Mutational analysis of a nanobody against a Salmoninae pyrin domain-containing protein

The target is a pyrin domain-containing protein from Salmoninae.

Target sequence, possibly a single domain of the protein: MVISSAQLLNIMEDLDSDGLKRFQWFLTQGVLNDYPPIPKSLLENRDRMDTVDKMVQSYRLDGAVTITLKILEKMNQNSLAGKLKKYI

Starting nanobody, numbered sequentially along the chain: QVQLVESGGGMVQPGGSLRLSCAASGFISDNTWESWVRRAPGKGPEWVSVINVQTGAISYADSVEGRFTISRDNAKNTLYLQMNSLKPEDTALYYCARWIITRRGPKKYWGQGTQVTVSS

The two are predicted to dock like this:
Amino acid sequence: MVISSAQLLNIMEDLDSDGLKRFQWFLTQGVLNDYPPIPKSLLENRDRMDTVDKMVQSYRLDGAVTITLKILEKMNQNSLAGKLKKYI
Amino acid sequence: QVQLVESGGGMVQPGGSLRLSCAASGFISDNTWESWVRRAPGKGPEWVSVINVQTGAISYADSVEGRFTISRDNAKNTLYLQMNSLKPEDTALYYCARWIITRRGPKKYWGQGTQVTVSS
Repeated sequence: MVISSAQLLNIMEDLDSDGLKRFQWFLTQGVLNDYPPIPKSLLENRDRMDTVDKMVQSYRLDGAVTITLKILEKMNQNSLAGKLKKYI
Repeated sequence: QVQLVESGGGMVQPGGSLRLSCAASGFISDNTWESWVRRAPGKGPEWVSVINVQTGAISYADSVEGRFTISRDNAKNTLYLQMNSLKPEDTALYYCARWIITRRGPKKYWGQGTQVTVSS
């Protein structure tokens, strides 16, 4: 039932470069009222692994998974959101 | 219990400065964030600035970056917002907030707000 950082990274690796940029943008914008935004400087030019690490540092693993699911849904990445839901 | 009390609001002319304070008490975890959020008339809440209590990481909204400075006095458990070069569009009710990130999700605590009015 508990997803790992590696499993979260596998989800993130299916985003293309434009998708990663949009995902990171959502993390910085405070559009997720339940969680504080991640500072832009921590995500600028960072890869998928760094992004997962920053989410886990900022939100714990449980929060990182919740945030990832919410952002994927906002991005209409419904197939990838569904893949993540199977781990939960 | 977490309590947050804002002060320092008031009326100021454009270009002026104000310093807001938030006296905070209660539980702080190893992953706690504090922030300033504002609500202008007829608009929804807009985050202004955030600081991680443990790491000191700081972020600003684009609209205030370069003009506002968030800081925290850990000995006094007090959060500050120095607001310089104030504009009429900065007029809002400013709230102090604390997020404590737990395994069950974030727990959010809000103050009651302090009014800032910028007018000529």

All structures, and all calls on whether a mutation strengthens, weakens or maintains binding, are computed rather than measured.

Round 1 tests P106I+K108S in the binder's CDR3. P106 rests against target D34 and Y35, while K108 forms a salt bridge with target D34 and a hydrogen bond to the backbone of target N33. Predicted affinity decreases, and the variant cannot be placed reliably on the target. Losing either the proline's rigidity or the lysine's charge could be responsible.

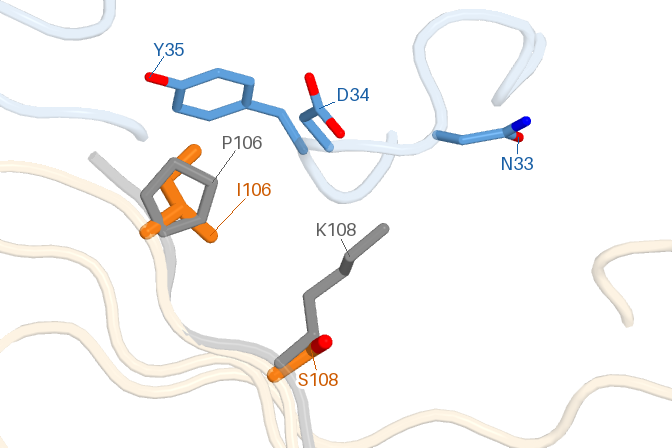
P106I+K108S is overlaid on the earlier pose near target N33, D34 and Y35, with old side chains in gray, new ones in orange and target residues in blue. Dashes in these pictures mark polar contacts in a single prediction; the description keeps to bonds found in a majority of the models.

Round 2 makes I101Y, replacing a CDR3 isoleucine that lies against target Y59 and R60. The mutation is computed to be unfavorable. No dependable binding mode emerges, although a plausible reading is that the larger, more polar tyrosine fits this site poorly.

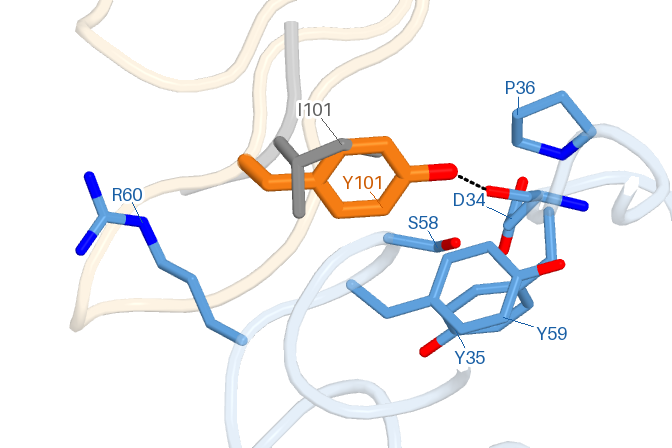
I101Y is shown with target Y35, P36, Y59 and R60.

In round 3, N31S+I58V alters a CDR1 asparagine that hydrogen-bonds to the backbone of target Q57 and S58, and a CDR2 isoleucine that grazes target P39. Predicted affinity decreases, and the bound orientation is uncertain. Serine may be too short to reach the target backbone, but its effect is not separated from the valine's.

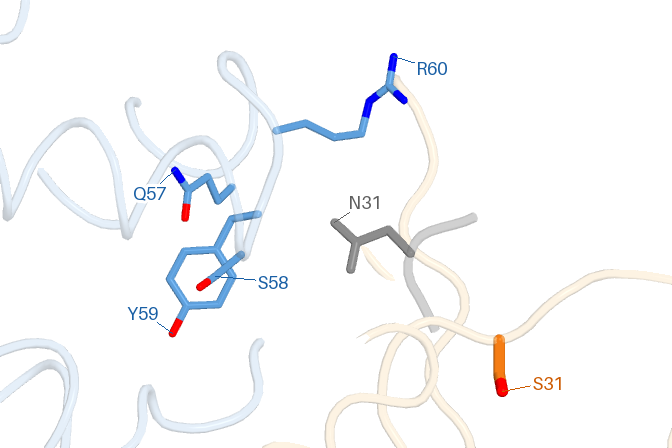
N31S is overlaid on the earlier pose beside target Q57 and S58.

Round 4 introduces A57W in CDR2, where the alanine makes only marginal contact with target P39. Predicted affinity increases, and the variant becomes the running best. The tryptophan lies against target P39, L42 and Q57, while binder S59 loses its packing against P39. The broad indole ring probably covers a partly hydrophobic patch that a methyl group cannot reach.

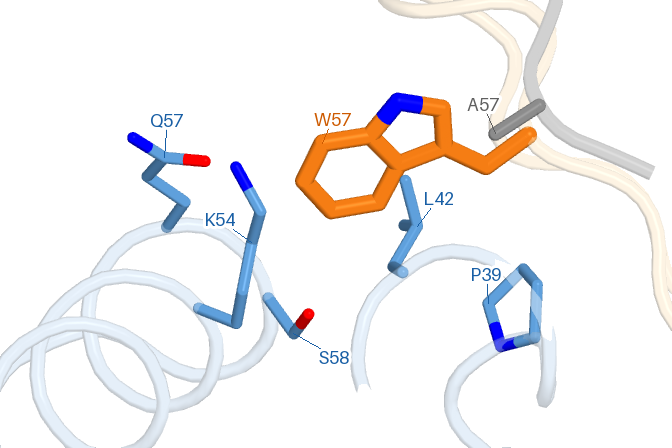
A57W is shown with target P39, L42, K54 and Q57.

Round 5 examines K108L. In the running best, this lysine donates a hydrogen bond to the backbone of target N33. The change is computed to be unfavorable. Leucine finds no lasting contact, and binder W57 slips off target P39, although binder W99 gains contact with target D34. The loss may reflect leucine's inability to donate a side-chain hydrogen bond or complement the nearby acidic D34.

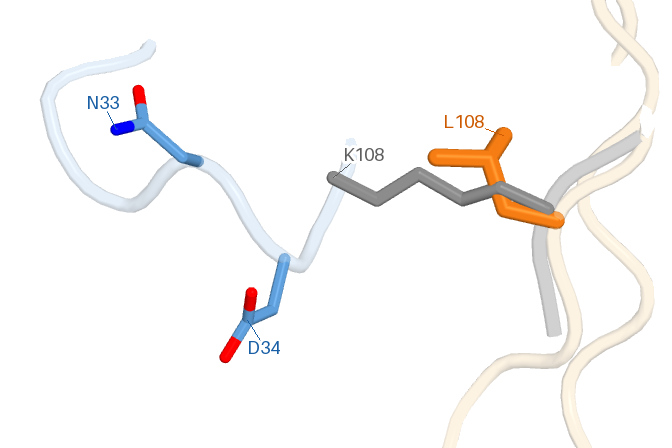
K108L is shown with target N33 and D34.

Round 6 tests I101V at a residue that contacts target Y59 and R60 and now also hydrogen-bonds to R60 through its backbone. Predicted affinity decreases. Valine keeps the packing but not the hydrogen bond; again binder W99 gains target D34 and binder W57 loses target P39. Since both a larger and a smaller residue do worse, the site appears matched to the size and shape of isoleucine.

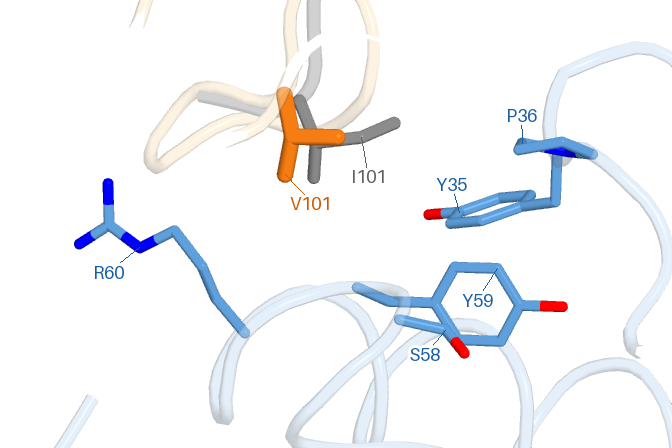
I101V is shown with target P36, Y59 and R60.

Round 7 combines N31D+W33Y+R103Y. Binder N31 and W33 each hydrogen-bond to the backbone of target S58, W33 also presses against target P36 and S58, and binder R103 sits near the similarly charged target R60. The combination is computed to be strongly unfavorable and yields no reliable complex. Aspartate lacks asparagine's donor group and tyrosine cannot reproduce the geometry of the indole, so disrupted CDR1 contacts are a likely cause, though no single mutation is isolated.

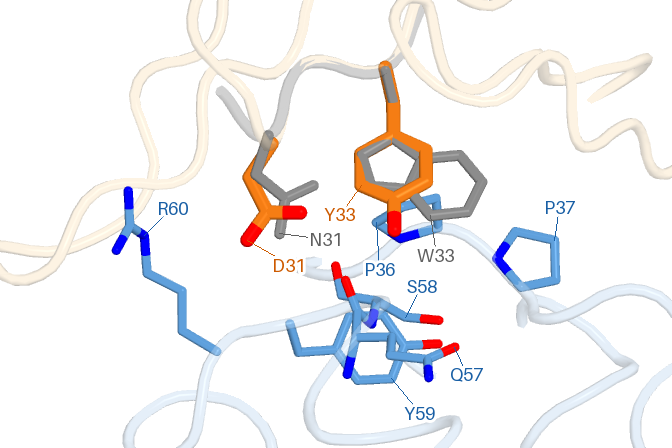
N31D+W33Y is overlaid on the earlier pose near target P36, Q57 and S58.

Round 8 makes I58A+S59N in CDR2. Both original residues lightly touch target P39, and the serine also brushes target P37 and I38. Predicted affinity decreases. The asparagine packs against P39 and hydrogen-bonds to the backbone of target T28 and I38, the alanine remains peripheral, and binder W99 gains contact with target D34. However, framework W47 loses its hydrogen bond to the backbone of target Q29. That loss, or weaker support for CDR2 without the isoleucine, may outweigh the gains.

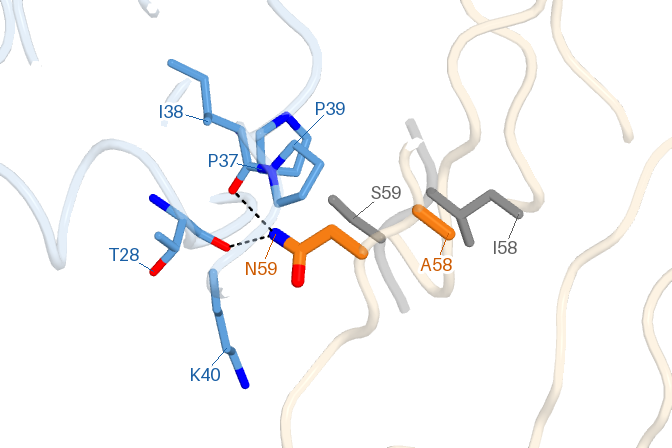
I58A+S59N is shown with target T28, I38 and P39.

In round 9, W99R replaces a CDR3 tryptophan seated against target Y35 and P36. A large decrease in predicted affinity follows, with no trustworthy placement of the binder. A long, positively charged side chain may be costly to bury beside these largely nonpolar rings.

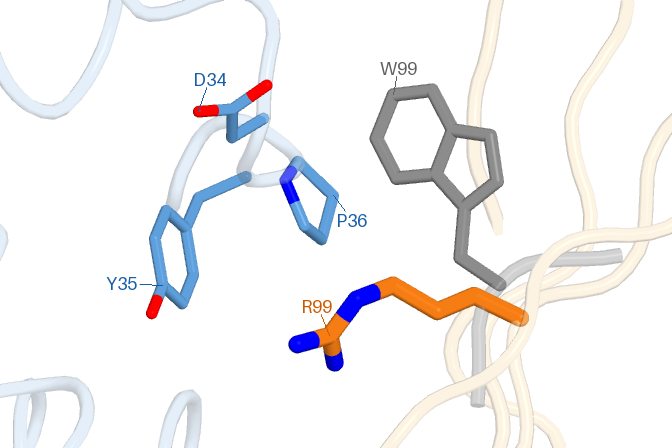
W99R is overlaid on the earlier pose beside target D34, Y35 and P36.

Round 10 tests R103Y alone, removing the binder's positive charge next to target R60. Predicted affinity is essentially unchanged, and the mutation is not kept. Tyrosine only skims target R60 and D62, while binder W99 picks up target D34. Any charge repulsion here therefore seems minor, and the CDR1 mutations become the likelier source of the loss in round 7.

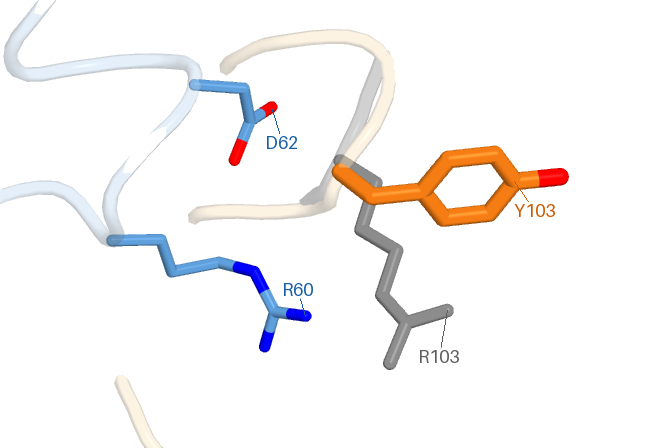
R103Y is shown with target R60 and D62.

Round 11 makes W99T, returning to the tryptophan that contacts target Y35 and P36. The mutation is computed to be favorable and joins A57W in the running best. Threonine has only a glancing contact with target D34, so direct contacts do not explain the gain. A compact residue may let CDR3 settle more easily, which would suggest that W99R suffers from arginine's charge or length rather than from loss of the ring.

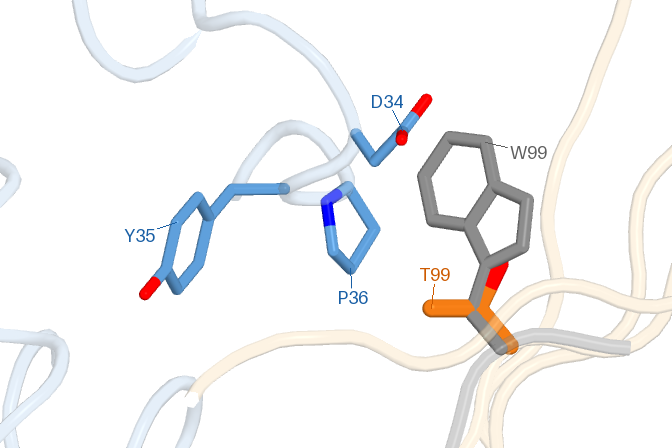
W99T is shown with target D34, Y35 and P36.

Round 12 tests W57A+T102S. Binder W57 now covers target P39, L42, K54 and Q57, whereas binder T102 just reaches target R60. Predicted affinity decreases. Alanine retains only a trace of contact with P39, which binder S59 packs against again, and S102 is as peripheral as the threonine. In light of round 4, removal of the tryptophan is the probable cause.

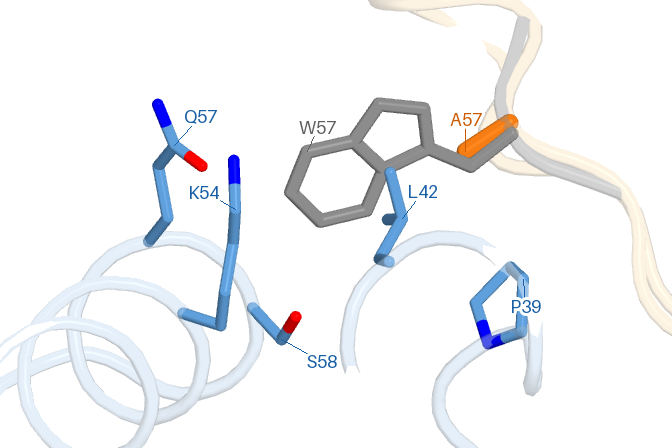
W57A is shown with target P39, L42, K54 and Q57.

Round 13 introduces S59G+T102S+R103A. Binder S59 skirts target P37, I38 and P39, T102 grazes target R60, and R103 at this stage forms a salt bridge with target D62. Predicted affinity increases, and all three mutations are carried forward. The new residues scarcely contact the target, and the salt bridge is gone. Binder W33 gains packing against target P39 and a hydrogen bond to the backbone of target S58, while binder V50 and W57 lose target P37 and P39, respectively. Smaller side chains may allow a better seating around W33, but the credit cannot be divided.

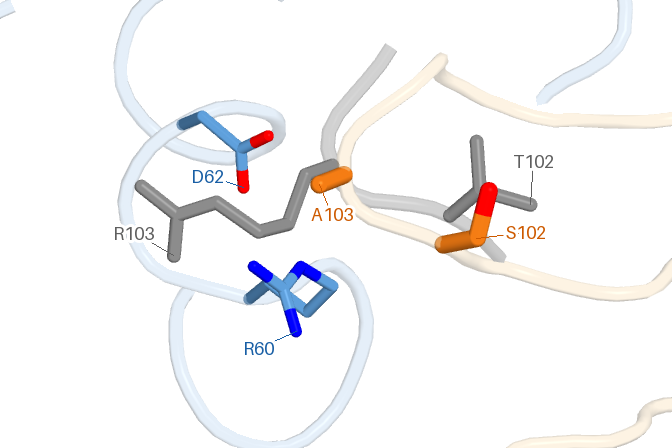
T102S+R103A is shown with target R60 and D62.

Round 14 makes N52Q+I100E, in CDR2 and CDR3, at positions with no persistent target contact. The pair is computed to be favorable and enters the running best. Neither new residue engages the target steadily. Binder T99 now packs against target P36, and binder W33 loses its hydrogen bond to target S58. These contacts offer no clear explanation; an indirect effect on loop shape or charge is possible.

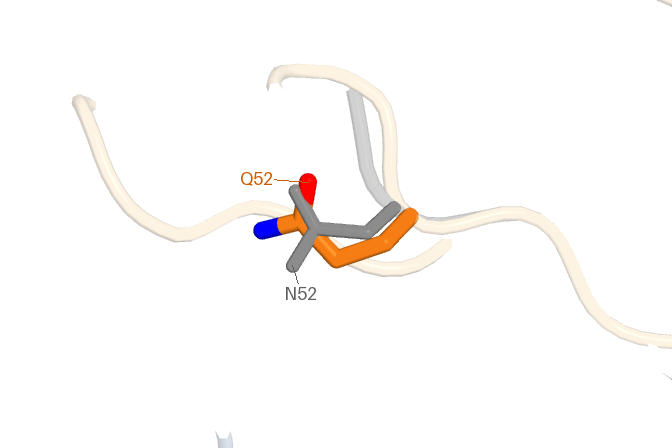
N52Q is shown with no target residue close enough to be drawn.

Round 15 tests P106K at the CDR3 proline that rests against target D34 and Y35. Predicted affinity decreases sharply. Lysine contacts the same residues, so the loss is not evident from its partners. Proline may hold the loop in a shape suited to binding, an interpretation also consistent with round 1.

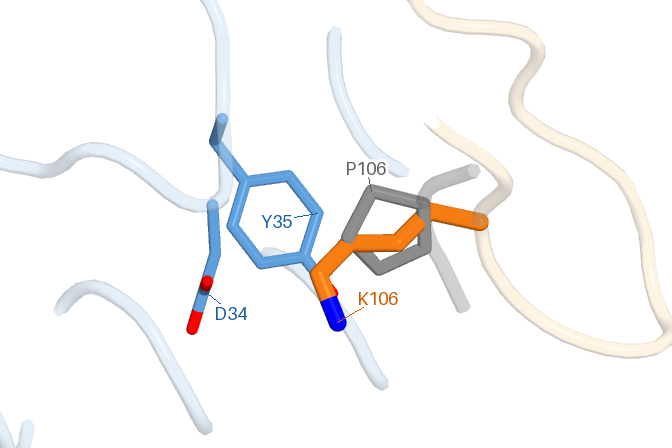
P106K is shown with target D34 and Y35.

Round 16 combines W57L+I58V+S102A. Binder W57 lies across target L42, K54 and Q57, I58 brushes target P39, and S102 sits at the edge of target R60 and D62. The set is computed to be unfavorable. Leucine contacts P39 and L42 but no longer packs against K54 or Q57, and the other two positions remain marginal. Hydrophobicity without the reach of the indole may be insufficient, although I58V, also present in round 3, or S102A could contribute.

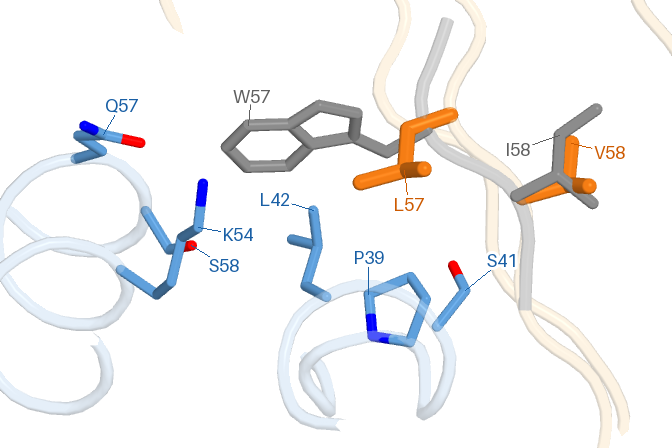
W57L+I58V is shown with target P39, L42, K54 and Q57.

In round 17, W57A+G59S restores two starting residues, replacing the tryptophan on target L42, K54 and Q57 and the glycine that grazes target P39. The result is a large decrease in predicted affinity. Alanine hardly reaches P39, which the serine now packs against; binder V50 regains target P37, and binder W33 loses P39. The variant probably both uncovers the patch around target L42 and reverses the reseating seen in round 13.

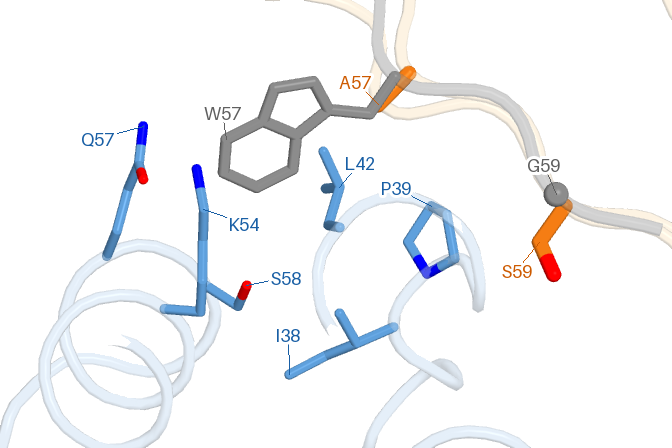
W57A+G59S is shown with target P39, L42, K54 and Q57.

The best design overall is that of round 14, which carries N52Q+A57W+S59G+W99T+I100E+T102S+R103A. Its predicted affinity is far higher than that of the starting nanobody, and its interface is modelled with confidence.

Final sequence: QVQLVESGGGMVQPGGSLRLSCAASGFISDNTWESWVRRAPGKGPEWVSVIQVQTGWIGYADSVEGRFTISRDNAKNTLYLQMNSLKPEDTALYYCARTEISARGPKKYWGQGTQVTVSS

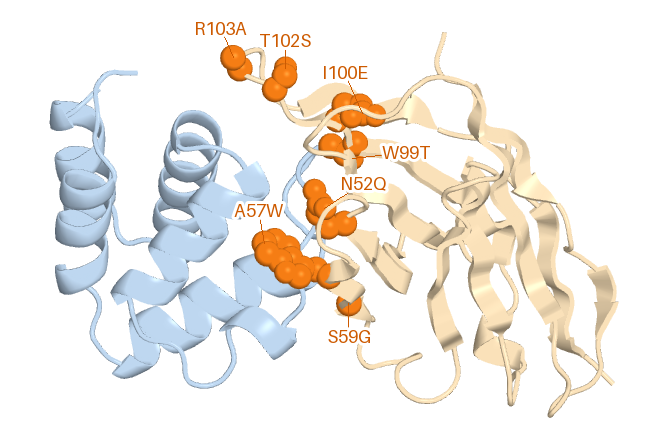
The final complex is shown with the target in pale blue, the binder in pale orange and side chains that differ from the start as orange spheres.

Against this target, the predictions favor a binder that covers the proline-rich loop and neighboring helices with aromatic and aliphatic side chains. Binder W33 lies on target P36, P39 and S58, framework W47 on target G30 and P37, and binder W57 on target L42, K54 and Q57. In CDR3, they favor isoleucine at 101 against target P36, Y59 and R60, proline at 106 against target D34 and Y35, and a compact, neutral threonine at 99 beside target P36. Polar contacts come from binder N31, which hydrogen-bonds to the backbone of target S58, and binder D62, which pairs with target K40. Binder W47 and D62 are never mutated, and N31 and W33 only in combinations, so their requirements are less certain.

The predictions also favor lysine over leucine at binder position 108 and, as groups only, small residues at 59, 102 and 103 and the pair Q52 and E100. They argue against shrinking binder W57, resizing I101, replacing P106, placing arginine at 99 or disturbing the hydrogen-bond donors of CDR1.